Client: My target is a DUF4406 domain-containing protein: MSKTIFISQPMGGLSDEQVLQERTAAISKAKALLGEDVAPLETFFDDFGPAAKPLDYLARSIEFLAKADVAIFAPGWKNARGCRIEHQCAEDYGIPVMEV

The starting nanobody is: EVQLVESGGGLVKPGGSLRLSCAASGFRFSFRRMAWFRQAPGKEREFVSAISVDGITFYADSVKGRFTISRDNAKNSLYLQMNSLRAEDTAVYYCARGSSGYTLLGASYFAYWGQGTLVTVSS

Here is the predicted structure of the unmutated complex.
């Protein structure tokens, strides 16, 4: 069985291509470090209305974090507010953390 | 506005091949799970294949080994290569965009659909 992974990555100011390149790199590193196949959670949300706030997106992201076997933190995560909060949640609630 | 436009359908003999295309617009294609469904006359729409944001592919048992799904994010396009076609593959093929969740391959979990392209496999 493959491990379910949550990818936490900075997205602000990046192109779609850059976001996906960093995600692919994080997945590759996670596979290498875990020594097995991984099943990434799909965390690109598009079902929020125009009134949605950044905290709504973060809440949804944390819901998915709770489903993960391992939380993967991409380079630069310390500079992104949402990633820092997700990291703290993973540590405090016992989701294994891997910084790649 | 989300638009999905299928093409590449046609008449082909058993054992033949076809390549279906789906041109997508109105959304961030690269960030969406995409799928092919089909509907034969008098039958319910059924799952054929899906491809995740990360390139992970899924196939109905009836098409495994014969069909290959792929995507080209630069062209906002989804493809289905259909080889070793059989009469039971005759159907209208639909491109669909996933809406949420990691366990969702049923038709009810796809909110946006194309108009379909007809594939007929007949002697």
């Amino acid at each position: 069985m493959s491990k379910t992974i949550f990818i936490s990555q900075p997205m602000g100011g990046l192109s779609d291509e850059q976001v996906l390149q960093e995600r692919t790199a994080a997945i590759s590193k996670a596979k290498a470090l875990l020594g097995e196949d991984v099943a990434p959670l799909e965390t690109f949300f598009d079902d929020f209305g125009p009134a949605a706030k950044p905290l709504d997106y973060l809440a949804r992201s944390i819901e998915f974090l709770a489903k993960a076997d391992v939380a993967i933190f991409a380079p630069g995560w310390k500079n992104a507010r949402g990633c820092r909060i997700e990291h703290q949640c993973a540590e405090d609630y016992g989701i294994p953390v891997m910084e790649v | 506005e989300v638009q999905l436009v299928e093409s590449g359908g046609g008449l082909v003999k058993p054992g033949g091949s076809l390549r279906l295309s789906c041109a997508a617009s109105g959304f961030r294609f690269s960030f969406r799970r995409m799928a092919w469904f089909r509907q034969a006359p008098g039958k319910e729409r059924e799952f054929v294949s899906a491809i995740s944001v990360d390139g992970i592919t899924f196939y109905a048992d009836s098409v495994k080994g014969r069909f290959t799904i792929s995507r080209d994010n630069a062209k906002n396009s989804l493809y289905l290569q259909m080889n070793s076609l059989r009469a039971e593959d005759t159907a209208v093929y639909y491109c669909a965009r996933g809406s949420s969740g990691y366990t969702l391959l049923g038709a009810s979990y796809f909110a946006y659909w194309g108009q379909g392209t007809l594939v007929t496999v007949s002697s």

Where do they meet?

Consultant: The site spans the target's helical residues Asp16, Leu20, Arg23, Ile27, Phe64 and Lys67, strand residues Val38 and Pro40, and a loop carrying Leu41, Glu42, Phe44, Phe45 and Asp46. Numbering is sequential along each chain, with no antibody scheme. All structures and effects here come from comparing computed models, not from measurement.

In the binder's CDR1, Arg28, Arg32 and Arg33 form salt bridges with target Asp16, Asp46 and Glu42 respectively, while Phe31 covers a largely hydrophobic patch. The binder also contributes Val53 and Asp54 from CDR2, and Arg97 and Tyr102 from CDR3. Each variant is built on and compared with the reference, meaning the best design so far.

Client: What does changing the binder's phenylalanine 31 to methionine do?

Consultant: The predicted effect is negative. Phe31 rests against target Asp16, Val19, Leu20 and Phe44, whereas the methionine variant has no reliable placement. A flexible chain may cover this patch less well than a ring.

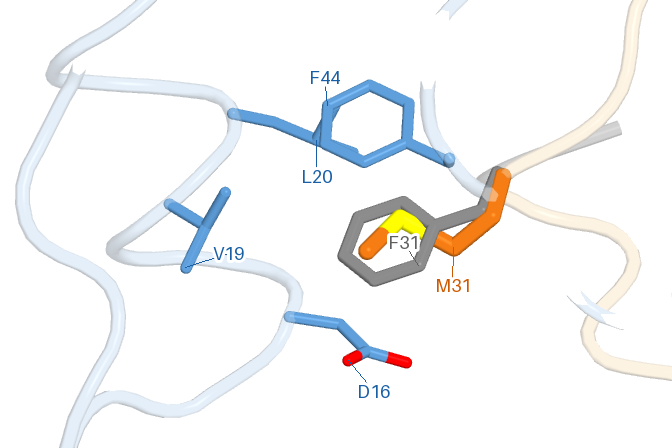
Phenylalanine 31 to methionine, with the old side chain gray, the new one orange, and target Asp16, Val19, Leu20 and Phe44 blue. These views use one predicted model apiece and draw its polar contacts as dashes; the discussion ignores those that don't recur across predictions.

Client: And serine 52 to threonine, in CDR2?

Consultant: Predicted binding is essentially unchanged. Either residue only grazes target Glu42. Binder Ser100 gains contact with target Phe45, without evident benefit, so the starting design remains the reference.

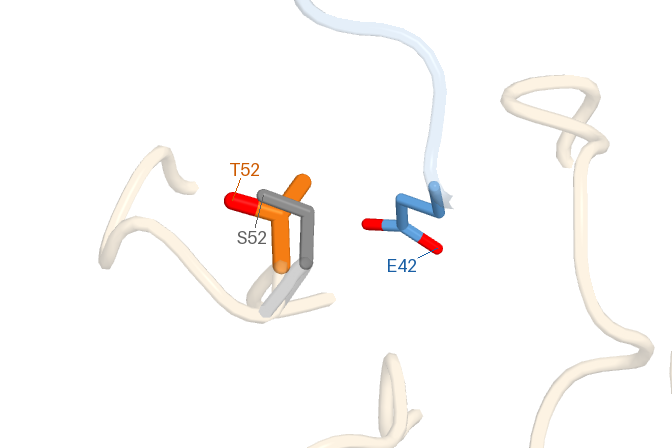
Serine 52 to threonine, beside target Glu42.

Client: What about aspartate 54 to tyrosine?

Consultant: The expected effect is neutral. Asp54 forms a salt bridge with target Arg23 and lies against Ile27 and Pro40. Tyrosine gives up the charge pair but touches all those residues, reaches target Glu42 and Phe44, and hydrogen-bonds to the backbone of Leu41. Meanwhile, binder Arg32 loses its hydrogen bond to target Phe44 and its packing against Asp46, and binder Arg97 loses its salt bridge to that aspartate. Gains and losses may cancel, and Asp54 stays.

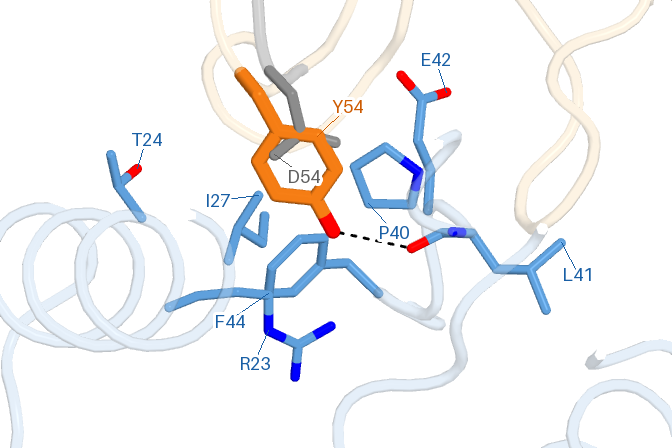
Aspartate 54 to tyrosine, among target Arg23, Ile27, Pro40, Leu41, Glu42 and Phe44.

Client: How does arginine 28 to tyrosine fare?

Consultant: It is predicted to bind far more weakly. Arg28 pairs with target Asp16, and with tyrosine the complex cannot be modelled convincingly. The missing positive charge is a likely cause.

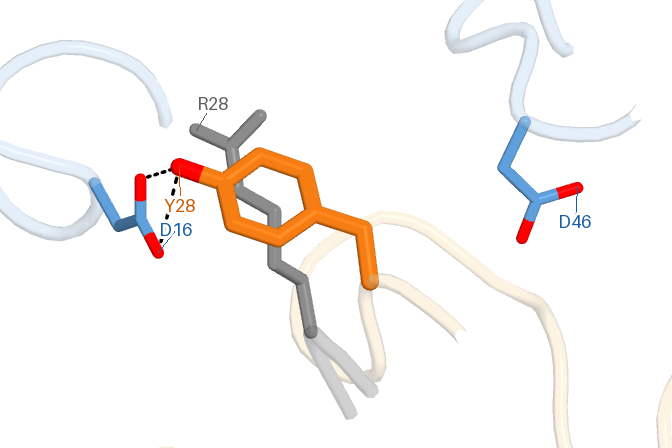
Arginine 28 to tyrosine, with target Asp16 and Asp46.

Client: And arginine 32 to tyrosine?

Consultant: That is expected to reduce affinity. Arg32 both pairs with target Asp46 and hydrogen-bonds to the backbone of Phe44. The variant's contacts are uncertain, but a neutral ring probably cannot do both jobs.

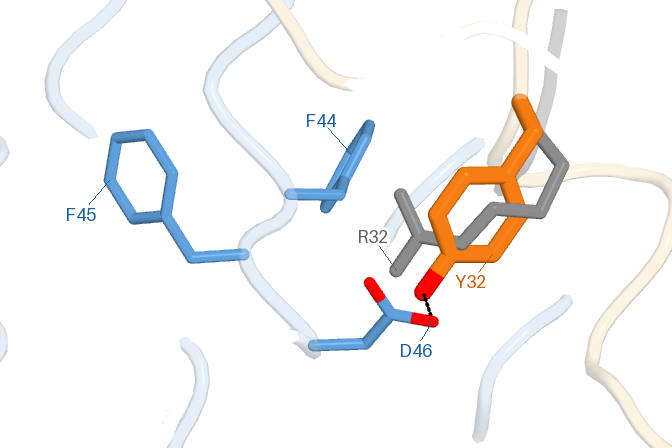
Arginine 32 to tyrosine, near target Phe44, Phe45 and Asp46.

Client: Next door, what about arginine 33 to asparagine?

Consultant: This variant is expected to be a much weaker binder. No dependable arrangement emerges. Asparagine is short and uncharged, so it presumably cannot replace the salt bridge to target Glu42.

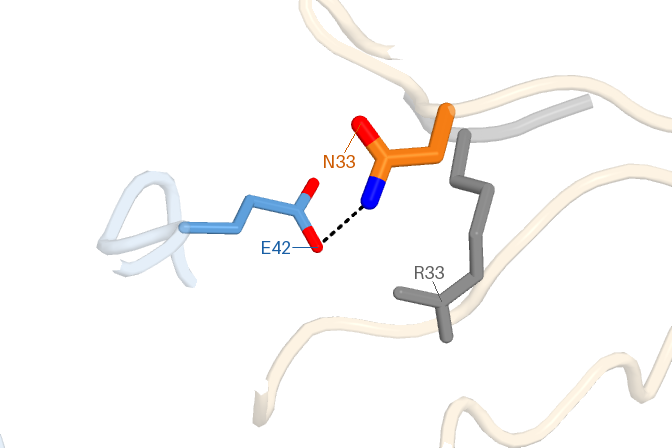
Arginine 33 to asparagine, with target Glu42.

Client: What happens with isoleucine 56 to tryptophan, in CDR2?

Consultant: It is predicted to diminish binding. Ile56 only brushes target Pro40, and the tryptophan variant's position on the target is unclear. So light a contact explains little, though the large ring may not fit.

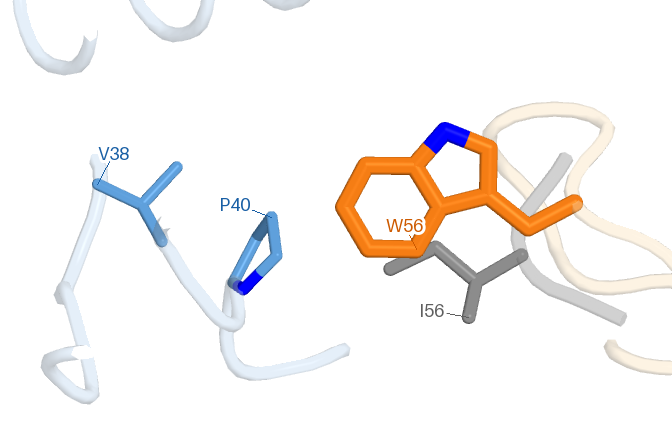
Isoleucine 56 to tryptophan, near target Val38 and Pro40.

Client: Suppose arginine 32 to tyrosine comes together with arginine 33 to histidine?

Consultant: The predicted effect is strongly negative. The arginines that pair with target Asp46 and Glu42 are both gone, and no trustworthy complex results. Tyrosine alone costs less, suggesting that the shorter, mostly neutral histidine adds to the damage.

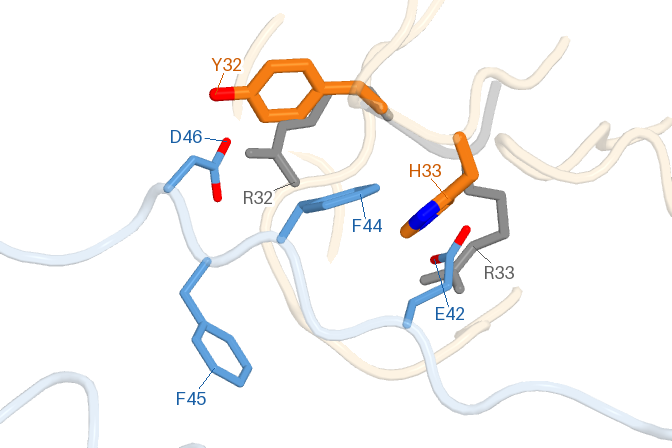
Arginine 32 to tyrosine and arginine 33 to histidine, with target Glu42, Phe44, Phe45 and Asp46.

Client: And arginine 33 to glutamine?

Consultant: It is expected to reduce affinity sharply. The binding geometry is again unresolved. Glutamine reaches farther than asparagine and can donate hydrogen bonds, but polarity without charge seems insufficient opposite target Glu42.

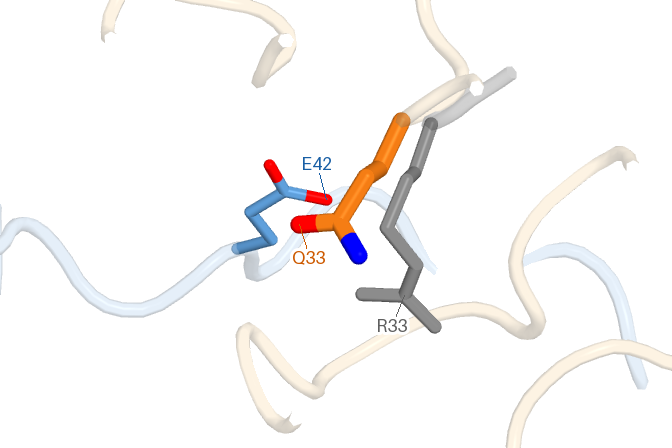
Arginine 33 to glutamine, beside target Glu42.

Client: What does serine 30 to phenylalanine do in CDR1?

Consultant: The variant is predicted to bind much more weakly. Ser30 makes only glancing contact with target Leu20, and no credible fit appears with phenylalanine. The contacts don't explain this, although a bulky ring might crowd the interface or distort the loop.

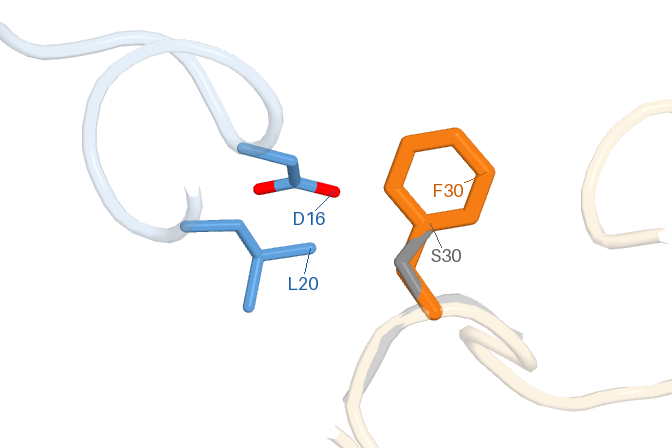
Serine 30 to phenylalanine, near target Asp16 and Leu20.

Client: How about arginine 28 to histidine with valine 53 to glutamate?

Consultant: Together they are predicted to diminish binding greatly. In the reference, Arg28 pairs with target Asp16 and Val53 leans on target Phe44; the variant cannot be placed with confidence. Losing the salt bridge could hurt, as could putting an acid beside that ring, but the effects cannot be separated.

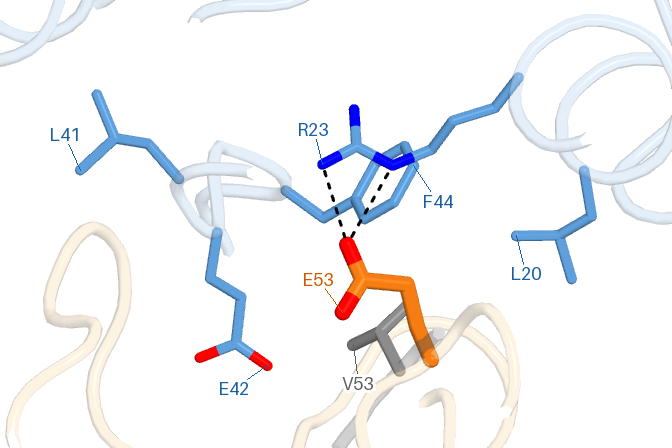
Valine 53 to glutamate, among target Leu20, Arg23, Leu41, Glu42 and Phe44.

Client: And arginine 33 to glycine?

Consultant: A far weaker binder is expected. Glycine leaves no side chain to meet target Glu42, and the modelled complex is unreliable. Added flexibility may matter, but what glycine shares with asparagine and glutamine is the loss of arginine's charge and reach.

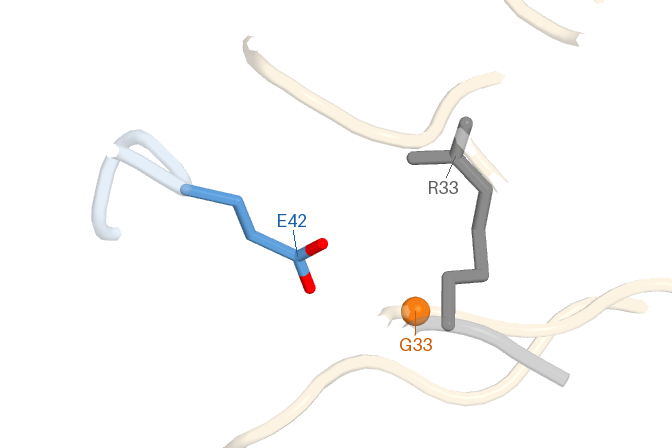
Arginine 33 to glycine, with target Glu42.

Client: What about serine 52 to histidine?

Consultant: The predicted effect is large and negative. Serine's faint contact with target Glu42 gives way to an uncertain binding arrangement. Since threonine is tolerated, this position may have room for a methyl group but not a ring.

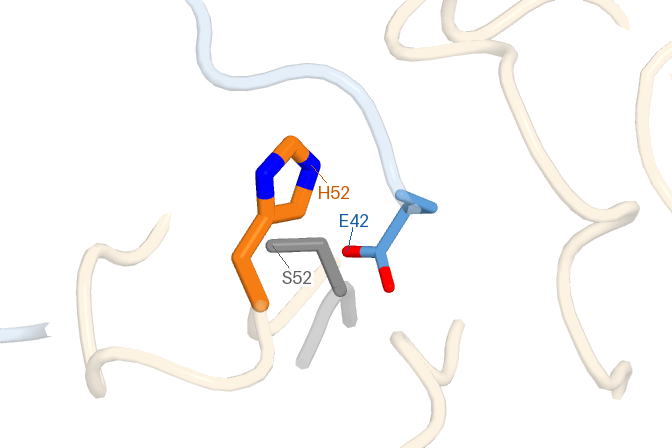
Serine 52 to histidine, near target Glu42.

Client: In CDR3, what does threonine 103 to isoleucine do?

Consultant: It is expected to enhance affinity. Thr103 has no consistent contact, whereas isoleucine lies against target Glu42, and binder Ser100 now meets target Phe45. That Ser100 contact also appears in the neutral Thr52 variant, so isoleucine's larger nonpolar surface seems the likelier explanation. This variant becomes the reference.

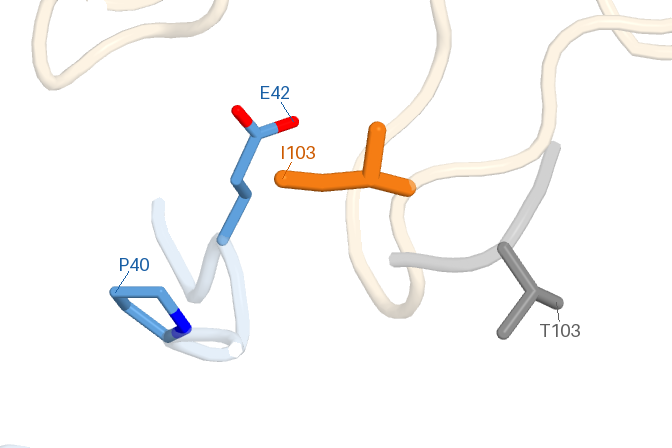
Threonine 103 to isoleucine near target Pro40 and Glu42, with the old binder laid onto the new pose.

Client: From there, what about glycine 101 to alanine plus tyrosine 102 to histidine?

Consultant: That variant is predicted to bind more weakly. In the reference, Gly101 makes a backbone-to-backbone hydrogen bond with target Glu42, and Tyr102 rests on target Leu41 and Lys67. Ala101 instead skims target Asp47, Arg60 and Phe64, His102 finds no lasting partner, and binder Ile103 loses its contact. CDR3 appears to shift, though either change could be responsible. Neither is kept.

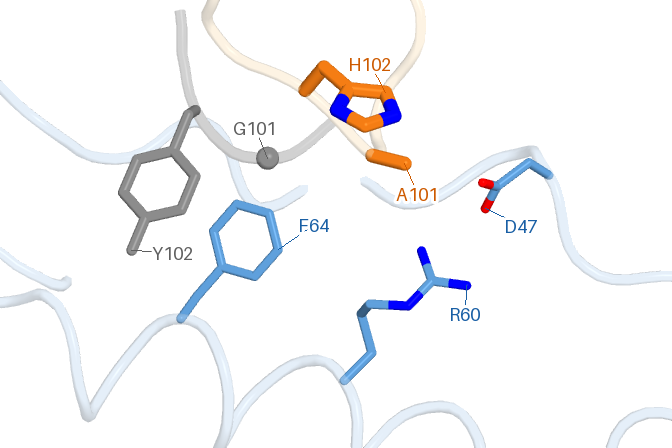
Glycine 101 to alanine and tyrosine 102 to histidine near target Asp47, Arg60 and Phe64, with the old binder overlaid on the new pose.

Client: What does serine 52 to threonine do with Ile103 present?

Consultant: Here it is predicted to boost binding. Thr52, like serine, hardly reaches target Glu42, and Ile103 loses its packing there, so the contacts don't explain the gain. The same change is neutral in the starting design, which suggests its value depends on the surrounding sequence. The reference now carries Thr52 and Ile103.

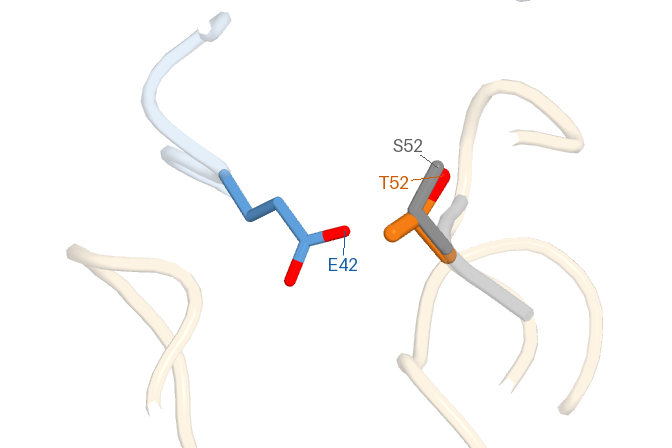
Serine 52 to threonine, with target Glu42.

Client: And phenylalanine 31 to leucine?

Consultant: It is expected to be a weaker binder. Leucine keeps contact with target Asp16, Leu20 and Phe44 but misses Val19. The smaller side chain probably covers the patch less fully, and the reference stands.

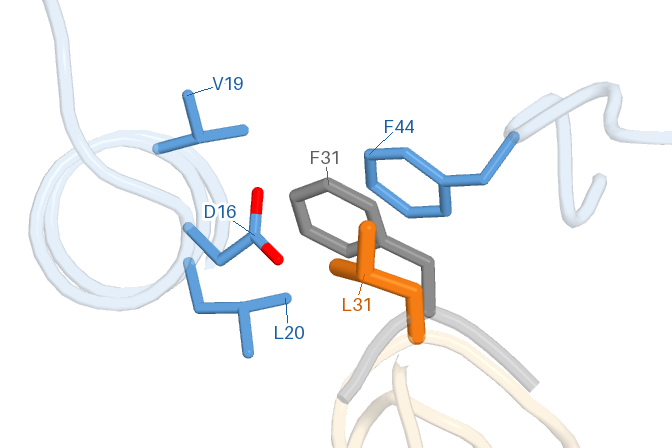
Phenylalanine 31 to leucine, among target Asp16, Val19, Leu20 and Phe44.

Client: What if phenylalanine 31 to leucine is combined with tyrosine 102 to proline?

Consultant: That variant is predicted to bind more tightly. Leu31 still misses target Val19, but Pro102 retains tyrosine's contacts with target Leu41 and Lys67 and adds Phe64. Because leucine alone is unfavorable, the gain points to proline, whose compact ring may suit this surface and stiffen CDR3. Both changes enter the reference, though proline's effect without leucine is unknown.

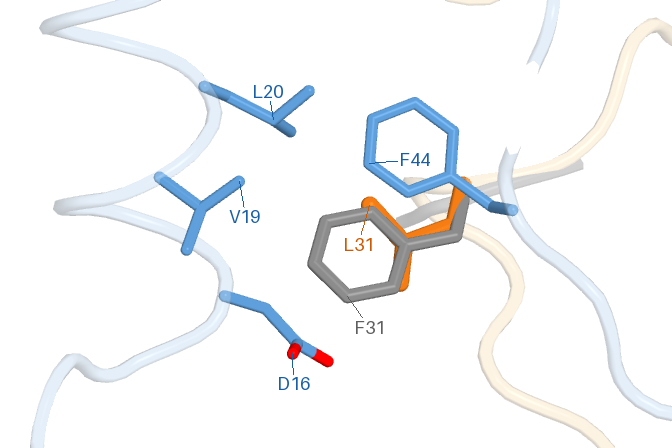
Phenylalanine 31 to leucine, with target Asp16, Val19, Leu20 and Phe44.

Client: Which design is best overall?

Consultant: The one carrying Leu31, Thr52, Pro102 and Ile103, which is predicted to bind far more tightly than the start and has a confidently modelled interface. Its sequence is: EVQLVESGGGLVKPGGSLRLSCAASGFRFSLRRMAWFRQAPGKEREFVSAITVDGITFYADSVKGRFTISRDNAKNSLYLQMNSLRAEDTAVYYCARGSSGPILLGASYFAYWGQGTLVTVSS

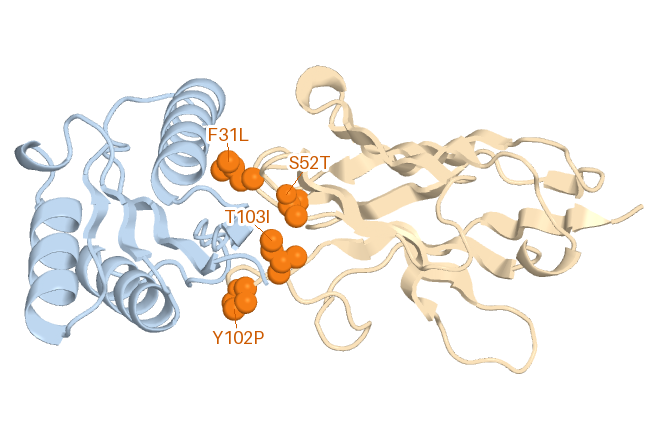
The whole final complex, with the target pale blue, the binder pale orange and side chains that differ from the start as orange spheres.

Client: So what does this target want from a binder?

Consultant: The predictions favor arginines at binder positions 28, 32 and 33, facing target Asp16, Asp46 and Glu42, with the largest penalties for replacing Arg28 or Arg33. Binder Arg97 also pairs with target Asp46. Position 54 is more forgiving, accepting either aspartate's salt bridge to target Arg23 or tyrosine's broader packing.

They also favor hydrophobic side chains against target Phe44: valine at binder position 53 and, at 31, phenylalanine over methionine or leucine as single changes, even though the best design carries leucine. In CDR3, the favored combination is Gly101 bonding to the backbone of target Glu42, Pro102 against target Leu41, Phe64 and Lys67, and isoleucine at 103. With that isoleucine present, CDR2 position 52 is best as a small threonine.

The changes to avoid are those that remove the CDR1 charges or put bulky rings at binder positions 30, 52 and 56, where light contact does not appear to mean spare room.